The surface this nanobody covers on human proteasome assembly chaperone 3 is a largely hydrophobic stretch of β-sheet, together with neighbouring loops and the strand and tail at the protein's N-terminus.

The target sequence: MEDTPLVISKQKTEVVCGVPTQVVCTAFSSHILVVVTQFGKMGTLVSLEPSSVASDVSKPVLTTKVLLGQDEPLIHVFAKNLVAFVSQEAGNRAVLLAVAVKDKSMEGLKALREVIRVCQVW

The starting nanobody: EVQLLESGGGEVQPGGSLRLSCAASGFTLGFAFMSWYRQAPGKQREWVSTIVLEILKDYAESVKGRFTISRDNAKNTLYLQMSSLRAEDTAVYYCAKMGLVPVDDLDLRLVPDYWGQGTLVTVKP

Here is the predicted structure of the unmutated complex.
Amino acid sequence: MEDTPLVISKQKTEVVCGVPTQVVCTAFSSHILVVVTQFGKMGTLVSLEPSSVASDVSKPVLTTKVLLGQDEPLIHVFAKNLVAFVSQEAGNRAVLLAVAVKDKSMEGLKALREVIRVCQVW
Amino acid sequence: EVQLLESGGGEVQPGGSLRLSCAASGFTLGFAFMSWYRQAPGKQREWVSTIVLEILKDYAESVKGRFTISRDNAKNTLYLQMSSLRAEDTAVYYCAKMGLVPVDDLDLRLVPDYWGQGTLVTVKP
Repeated sequence: MEDTPLVISKQKTEVVCGVPTQVVCTAFSSHILVVVTQFGKMGTLVSLEPSSVASDVSKPVLTTKVLLGQDEPLIHVFAKNLVAFVSQEAGNRAVLLAVAVKDKSMEGLKALREVIRVCQVW
Repeated sequence: EVQLLESGGGEVQPGGSLRLSCAASGFTLGFAFMSWYRQAPGKQREWVSTIVLEILKDYAESVKGRFTISRDNAKNTLYLQMSSLRAEDTAVYYCAKMGLVPVDDLDLRLVPDYWGQGTLVTVKP
């Protein structure tokens, strides 16, 4: 008899702006891992950590760092917009985002957030 | 081919420390979910700890605060630092490369995909 894994994970594949896109969310005690991938590519790894003090309790400030991949301003803005709600709903847990999507339009962003919500593990 | 080779087991007194190593070959640690499991005589194999990347770590409640999982990407090696060892920690310790297997349209199960042969840790009574 194999041991049962202790990690909660969900996945969903949807077509986002014409591109098959897989989302996988995995819950860890300190982080939510969110993977958004197209064509099986790893993409950019971004850490999002909530600030300890915020002027607006309902909108904590997230600090983003690129841990792997090219560090450009757009990825920081995109990452925050994509998964800030995850950190907020998960009791201000940090989020680790691996994202490989080309289309960073608002249309794509909204669609990706909905797929991430389907994969809620928090 | 995926291979996992554990080392570092041995006999230790209660309260002592050991560091286990798992040398991986046939793949790069990268985004792999890597775990330690253990199996005491006559018991089911039980989960000890999981690491993804260098940052995401979780532990079984029975080892929290005493065990630390880590990895070295340059050496492609997984570690388990064990401290404050107790008789109940006596077991064969296994390194595992985990796979994510769909259960249905939404849910994934994280299951061991490849196992090492194990290394014995004995904590004397």

Each step makes one or more substitutions in the template, meaning the best nanobody so far, and is compared with it. All structures and changes in binding here come from computation, not measurement. Residues are numbered sequentially along each chain, without an antibody numbering scheme.

Does the D107N variant bind the target less or more avidly than the starting design?

Prediction: Far more avidly. In CDR3, both the old aspartate and the new asparagine only graze the target's Ser9 and Lys10, while elsewhere the binder's Met98 gains a contact with target Pro5. The substitution removes a negative charge with little change in shape, but the contacts do not explain so large a gain. This variant becomes the template.

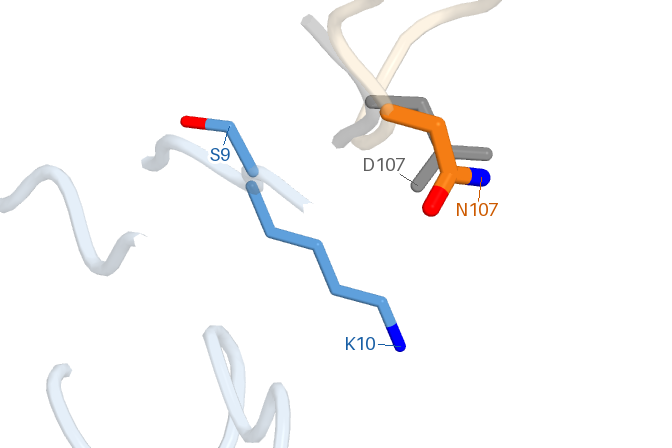
D107N beside target Ser9 and Lys10, with the old side chain in gray, the new one in orange and target residues in blue. Throughout, dashed lines are the polar contacts of just the one model drawn; the text goes by what most predictions agree on, which may be fewer bonds.

Could L53F, E54G, I55V and G99K together boost binding?

Prediction: Yes, they likely do. In CDR2, Leu53 rests on the target's Leu45 and Leu96; phenylalanine keeps both and also reaches Leu33, Val35 and Met42. Val55 retains isoleucine's contact with target Leu96 and adds Leu67. Binder positions 54 and 99 make no lasting contact before or after. Fuller coverage of the hydrophobic sheet is a plausible cause, though this step cannot single out one substitution. All four enter the template.

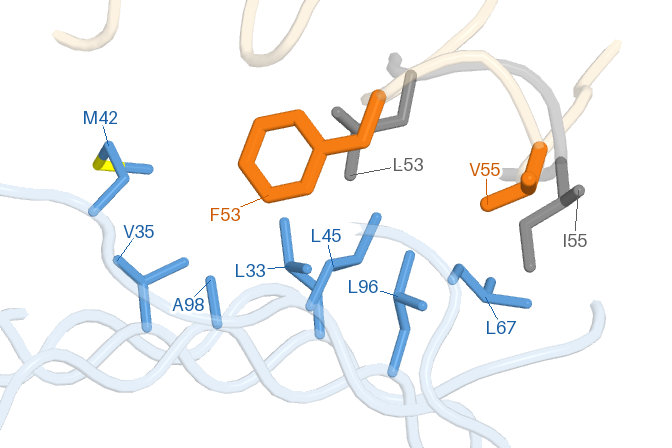
L53F and I55V with target Leu33, Val35, Met42, Leu45, Leu67 and Leu96.

Could F53L weaken the interaction?

Prediction: Yes, it likely weakens it. Restoring leucine shrinks this position's reach to target Leu45 and Leu96 again. Because the reversal comes alone, it suggests that the broad aromatic ring contributes to the previous gain. The template keeps Phe53.

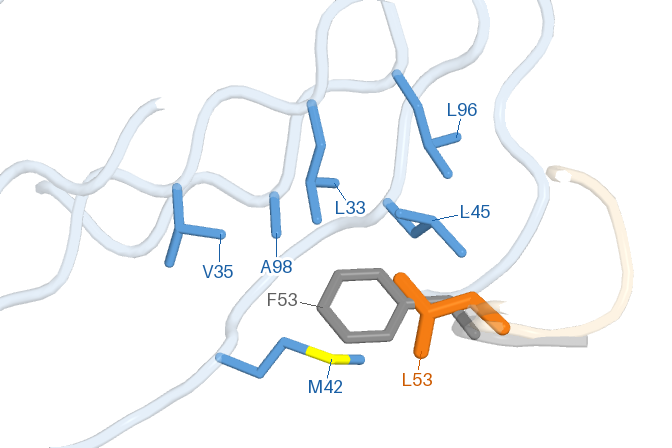
F53L among target Leu33, Val35, Met42, Leu45 and Leu96.

Could F31I, M98L, L106M and R109N cost the binder some of its grip?

Prediction: No, the grip stays about as before. In CDR1, Ile31 keeps target Met42 but loses Leu45 and Leu68. In CDR3, Leu98 lets go of target Pro5, and Asn109 gives up arginine's salt bridge to target Glu2 and hydrogen bond to Thr4. Met106 preserves both the packing against target Lys10 and the backbone hydrogen bond with Gln11. New contacts elsewhere may offset the losses. The template is unchanged.

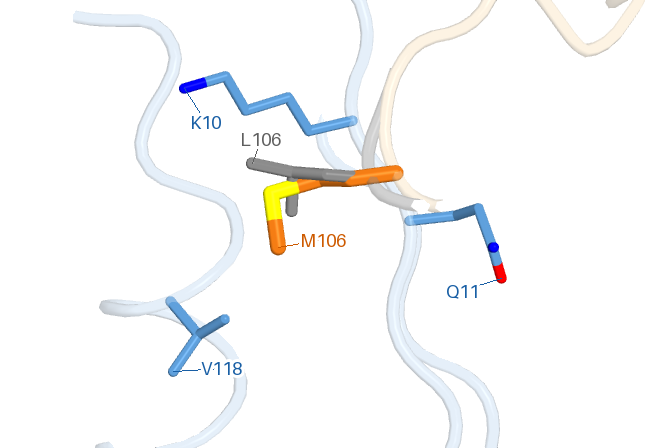
L106M with target Lys10, Gln11 and Val118.

Would L110M be a step backward?

Prediction: No, more like standing still. This CDR3 side chain moves from the target's Val7 to its Phe28, trading one hydrophobic partner for another in what looks like an even exchange. The template retains leucine.

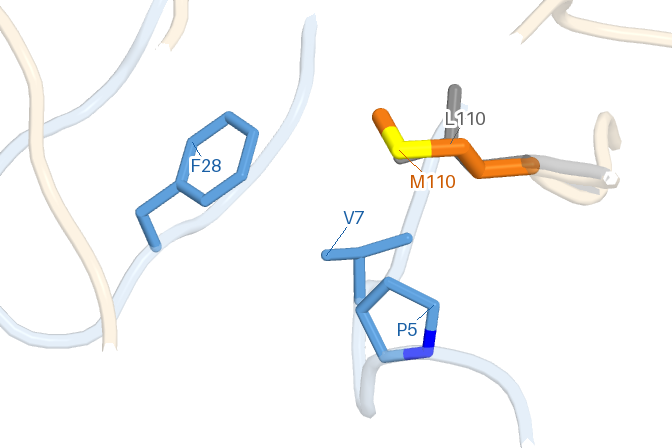
L110M with target Pro5, Val7 and Phe28.

Does the F33D variant bind less or more avidly than the template?

Prediction: Far less avidly. Phe33, in CDR1, lies against the target's Leu33. With aspartate there, the nanobody cannot be placed reliably on the target, so there are no new contacts to read. Burying a charge against a leucine is probably costly, and the substitution is dropped.

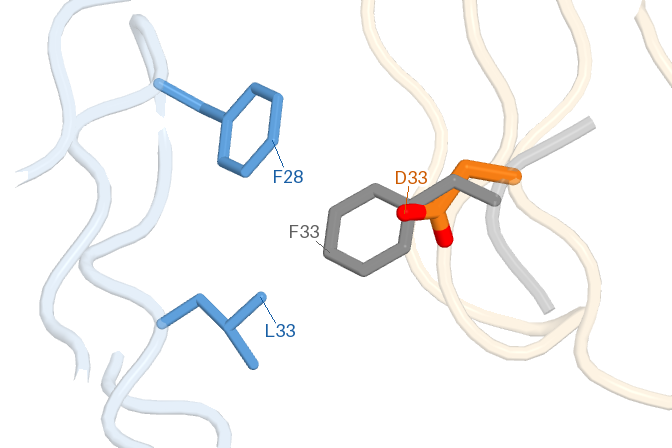
F33D with target Phe28 and Leu33.

Could F31W, L108S, R109T and P112L strengthen binding?

Prediction: No, it likely stays level. Trp31 adds target Ala98 to phenylalanine's contacts. In CDR3, Ser108 keeps the backbone hydrogen bond to target Ser9 but no longer leans on Gln11, Thr109 loses the links to target Glu2 and Thr4, and position 112 still only skims the tail. The binder's framework Arg45 gains a salt bridge to target Asp3. Gains and losses may cancel, and none of the substitutions is kept.

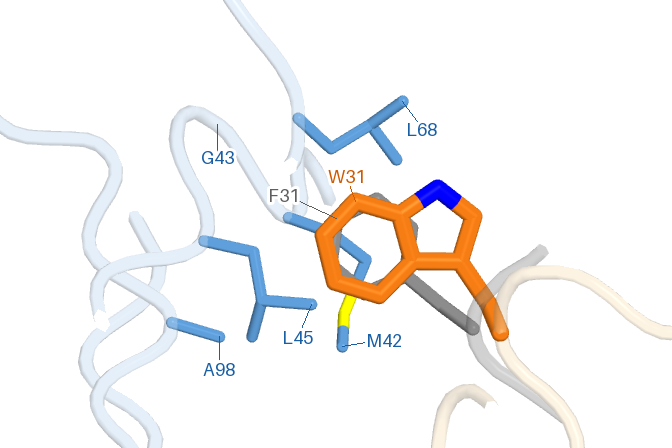
F31W with target Met42, Gly43, Leu45, Leu68 and Ala98.

Could F33S weaken the interaction with the target?

Prediction: Yes, it likely weakens it greatly. Once the ring that meets target Leu33 is gone, again no dependable binding arrangement emerges. Serine is uncharged, so the common problem with aspartate appears to be the loss of hydrophobic bulk. Phe33 stays in the template.

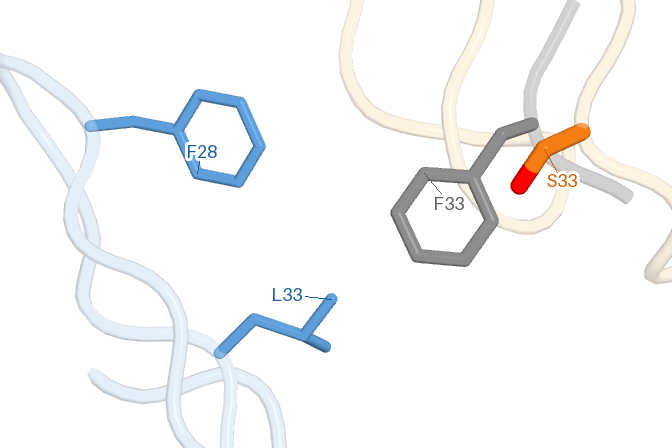
F33S with target Phe28 and Leu33.

Could F53D loosen the binder's grip?

Prediction: Yes, it loosens sharply. Where phenylalanine spreads across the sheet, aspartate only brushes the target's Leu45, Leu67 and Leu96, and the binder's Phe31 loses target Met42 and Leu68. A short, charged side chain seems poorly suited to this oily patch, and it is not carried forward.

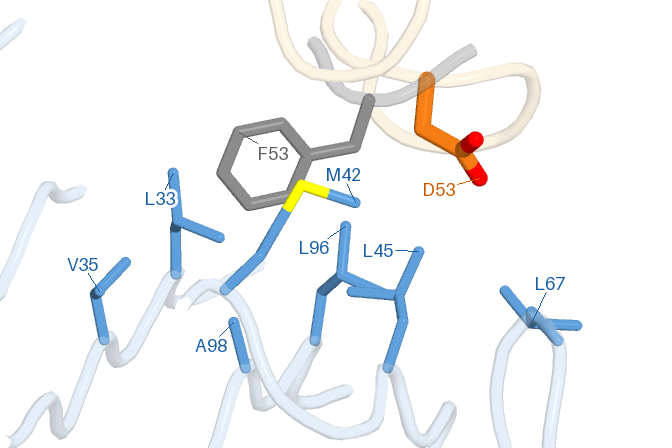
F53D with target Leu33, Val35, Met42, Leu45, Leu67 and Leu96.

Would N107W set this binder back?

Prediction: Yes, binding worsens. Asparagine hardly meets the target, whereas tryptophan settles against its Ile8 and Lys10. However, the binder's Asp105 loses its backbone hydrogen bond to target Gln11, and binder Leu56 and Met98 lose packing. The bulky ring may gain its contacts at the expense of others. The template keeps Asn107.

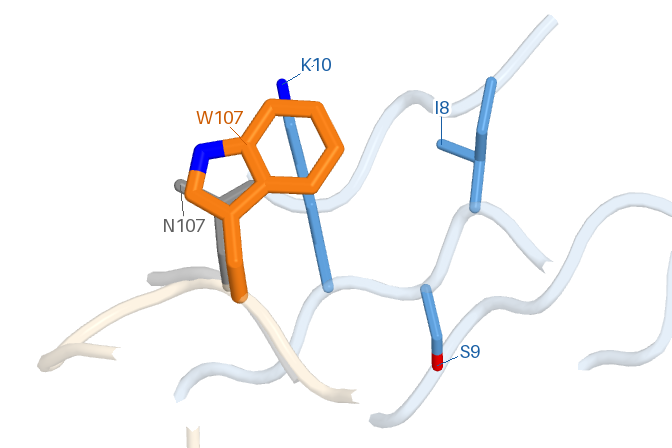
N107W with target Ile8, Ser9 and Lys10.

With V52F, F53L, L100N and P112A, does the nanobody bind less or more avidly?

Prediction: Less avidly. In CDR2, position 52 swaps target Phe28 for Leu33, while Leu53 holds only target Leu45. The CDR3 positions 100 and 112, already marginal, touch even less. F53L is unfavorable alone and may account for the decline, which a ring next door does not rescue here. The template stands.

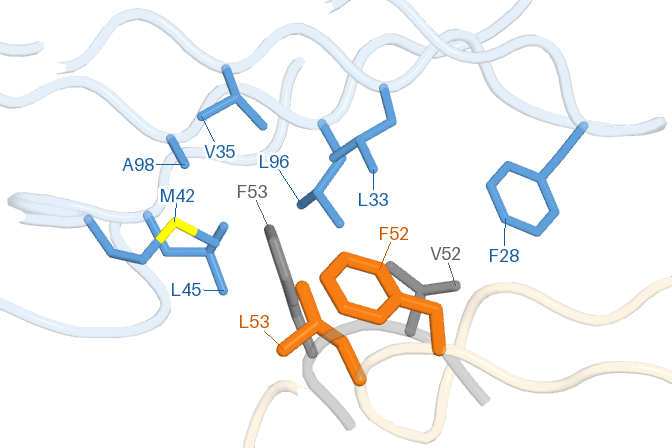
F53L and V52F with target Phe28, Leu33, Val35, Met42, Leu45 and Leu96.

Could G30S boost the binder's hold on the target?

Prediction: Yes, it likely boosts binding. Glycine at this CDR1 position has no stable contact, and serine just grazes target Leu68. That explains little, although serine might also steady the loop, since it allows fewer backbone shapes than glycine. Ser30 joins the template.

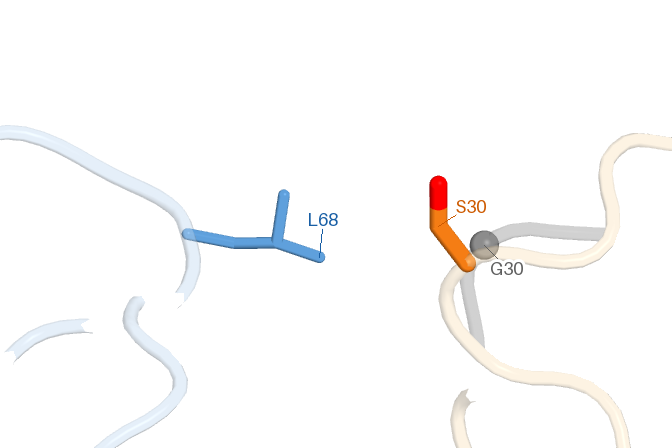
G30S beside target Leu68.

Could F31I on its own weaken the interaction?

Prediction: Yes, it likely does. Phenylalanine spans the target's Met42, Leu45 and Leu68, but isoleucine reaches only Met42, and the binder's Phe53 loses target Val35. The ring's reach seems useful, though the earlier level result for a group containing F31I suggests that the cost depends on the surrounding sequence. Phe31 remains in the template.

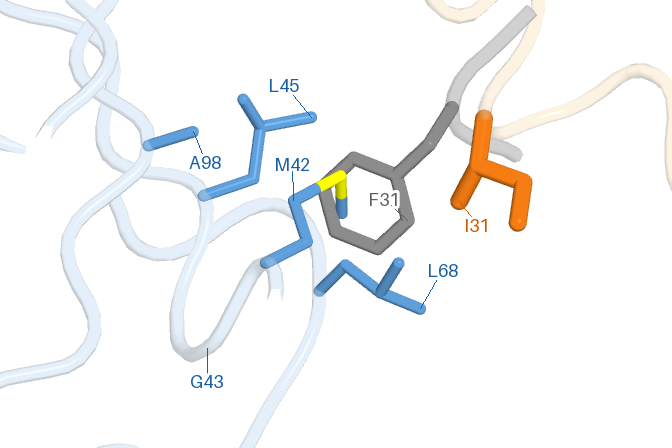
F31I with target Met42, Gly43, Leu45, Leu68 and Ala98.

Could F33W cost the binder some grip?

Prediction: No, the grip is much the same. Tryptophan keeps target Leu33 and adds Thr26 and Phe28, while the binder's Tyr37 and Met98 lose contacts with the target's tail. Either aromatic ring appears to supply enough hydrophobic bulk, and the template keeps phenylalanine.

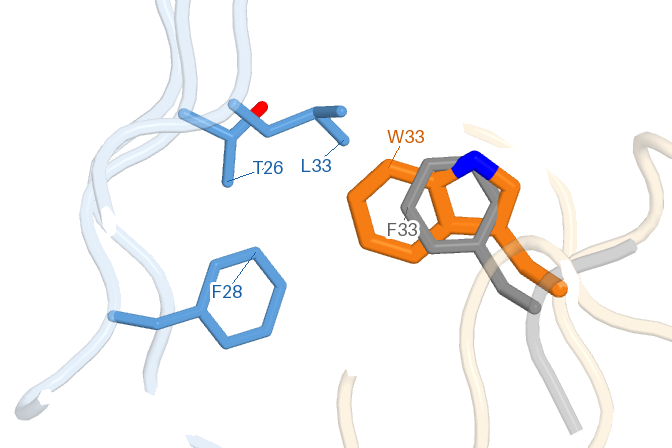
F33W with target Thr26, Phe28 and Leu33.

Would F53L be a step backward now that the template carries Ser30?

Prediction: Yes, binding worsens greatly. This time leucine holds none of the ring's contacts, and the binder's Phe31 also comes away from target Met42, Leu45 and Leu68. The two phenylalanines share part of the same patch and may support each other there. The reversal is discarded.

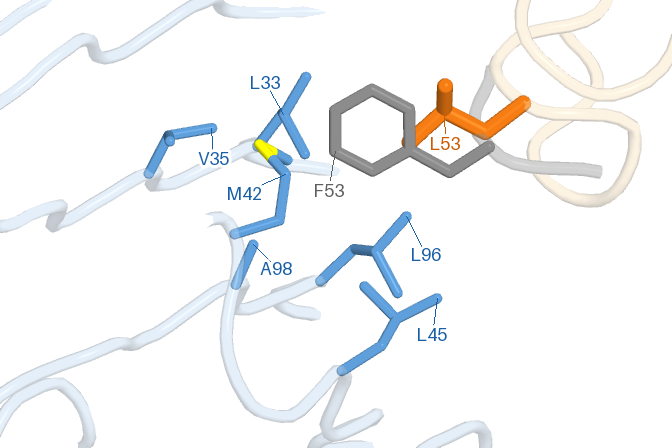
F53L with target Leu33, Val35, Met42, Leu45 and Leu96.

Does a variant carrying F53M, L100T, D105E and L106H bind less or more avidly?

Prediction: Far less avidly. Met53 retains target Leu33, Leu45 and Leu96 but misses Val35 and Met42. In CDR3, Thr100 loses leucine's faint contacts, Glu105 lacks the backbone hydrogen bond to target Gln11, and His106 pairs its backbone with target Ser9 instead of Gln11. The whole nanobody shifts. Thinner packing and altered strand pairing could both contribute, and the set is left behind.

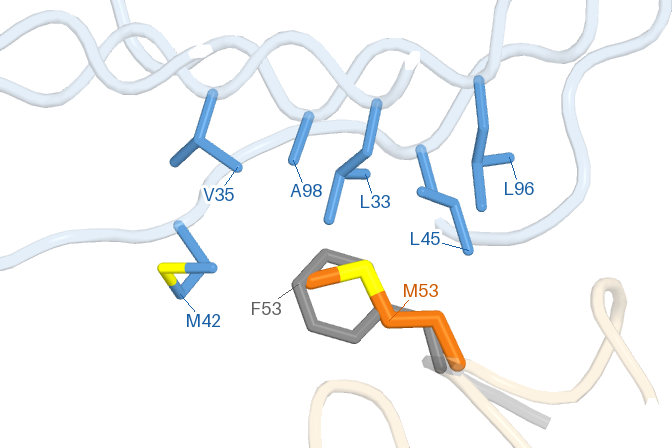
F53M with target Leu33, Val35, Met42, Leu45 and Leu96.

Could L108Q weaken the interaction?

Prediction: Yes, it likely weakens it. Glutamine keeps the backbone pairing with target Ser9 and adds another hydrogen bond to it, but loses leucine's contact with target Val24. The new bond may not repay the cost of taking a polar group out of water. Still, serine here is tolerated in an earlier group, so leucine does not look indispensable. The template keeps Leu108.

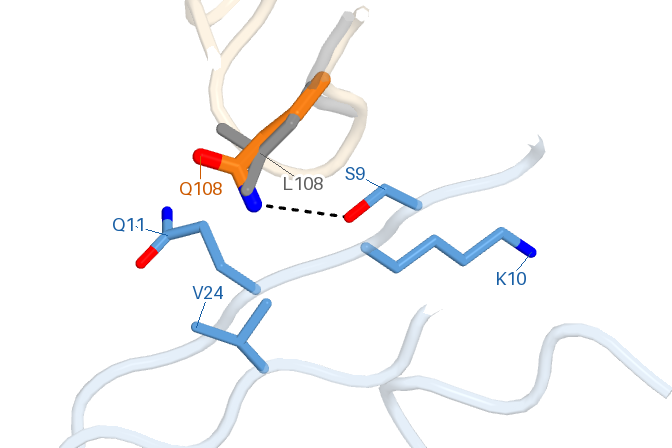
L108Q with target Ser9, Lys10, Gln11 and Val24.

Could K99Q cost the binder some of its hold?

Prediction: No, the hold stays about as before. Neither lysine nor glutamine at this CDR3 position makes a persistent contact with the target, which probably explains why the charge matters so little. Lysine stays.

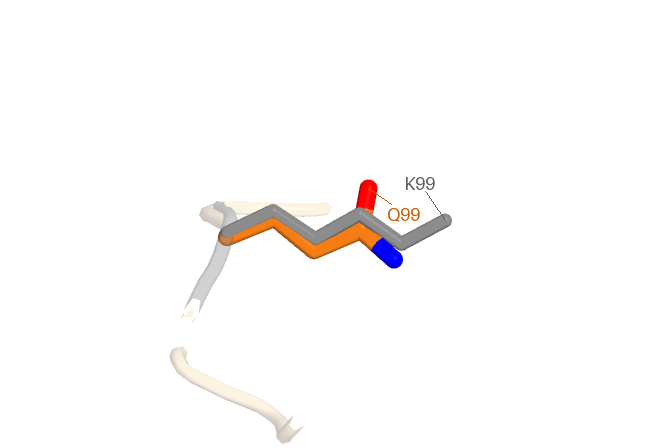
K99Q, with no target residue near enough to be drawn.

The best design overall is the template reached with G30S, which also carries L53F, E54G, I55V, G99K and D107N. It is predicted to bind far better than the starting nanobody, and its interface is modelled with confidence.

Its sequence: EVQLLESGGGEVQPGGSLRLSCAASGFTLSFAFMSWYRQAPGKQREWVSTIVFGVLKDYAESVKGRFTISRDNAKNTLYLQMSSLRAEDTAVYYCAKMKLVPVDDLNLRLVPDYWGQGTLVTVKP

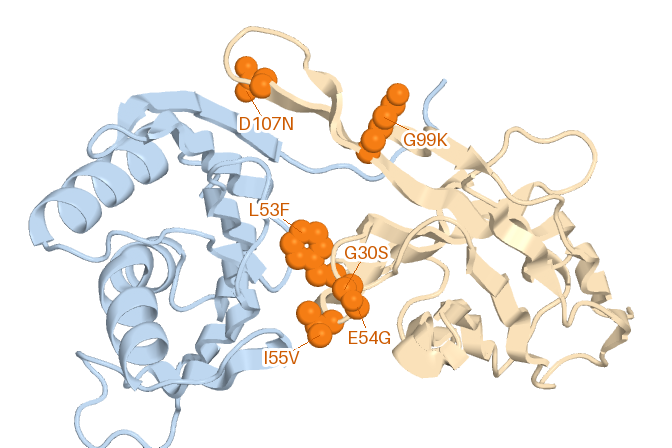
The whole final complex, with the target in pale blue, the binder in pale orange and side chains that differ from the start as orange spheres.

The predictions favor a binder that lays aromatic rings on this target's hydrophobic sheet. Position 53 does best with phenylalanine, position 33 accepts phenylalanine or tryptophan, and position 31 prefers phenylalanine to isoleucine when changed alone. The binder's Val52, Val55 and Leu56 extend this nonpolar surface, while its framework Tyr37 and Trp47 meet the target's tail.

In CDR3, the favored arrangement pairs the backbones of Leu106 and Leu108 with target Gln11 and Ser9, with asparagine at binder position 107 in preference to aspartate or tryptophan. Serine is favored over glycine at position 30, although, like Asn107, it scarcely touches the target. The choices to avoid, by these predictions, are small polar or charged residues at 33, leucine or aspartate at 53, glutamine at 108, and combinations that thin the aromatic packing while shifting the CDR3 backbone pairing.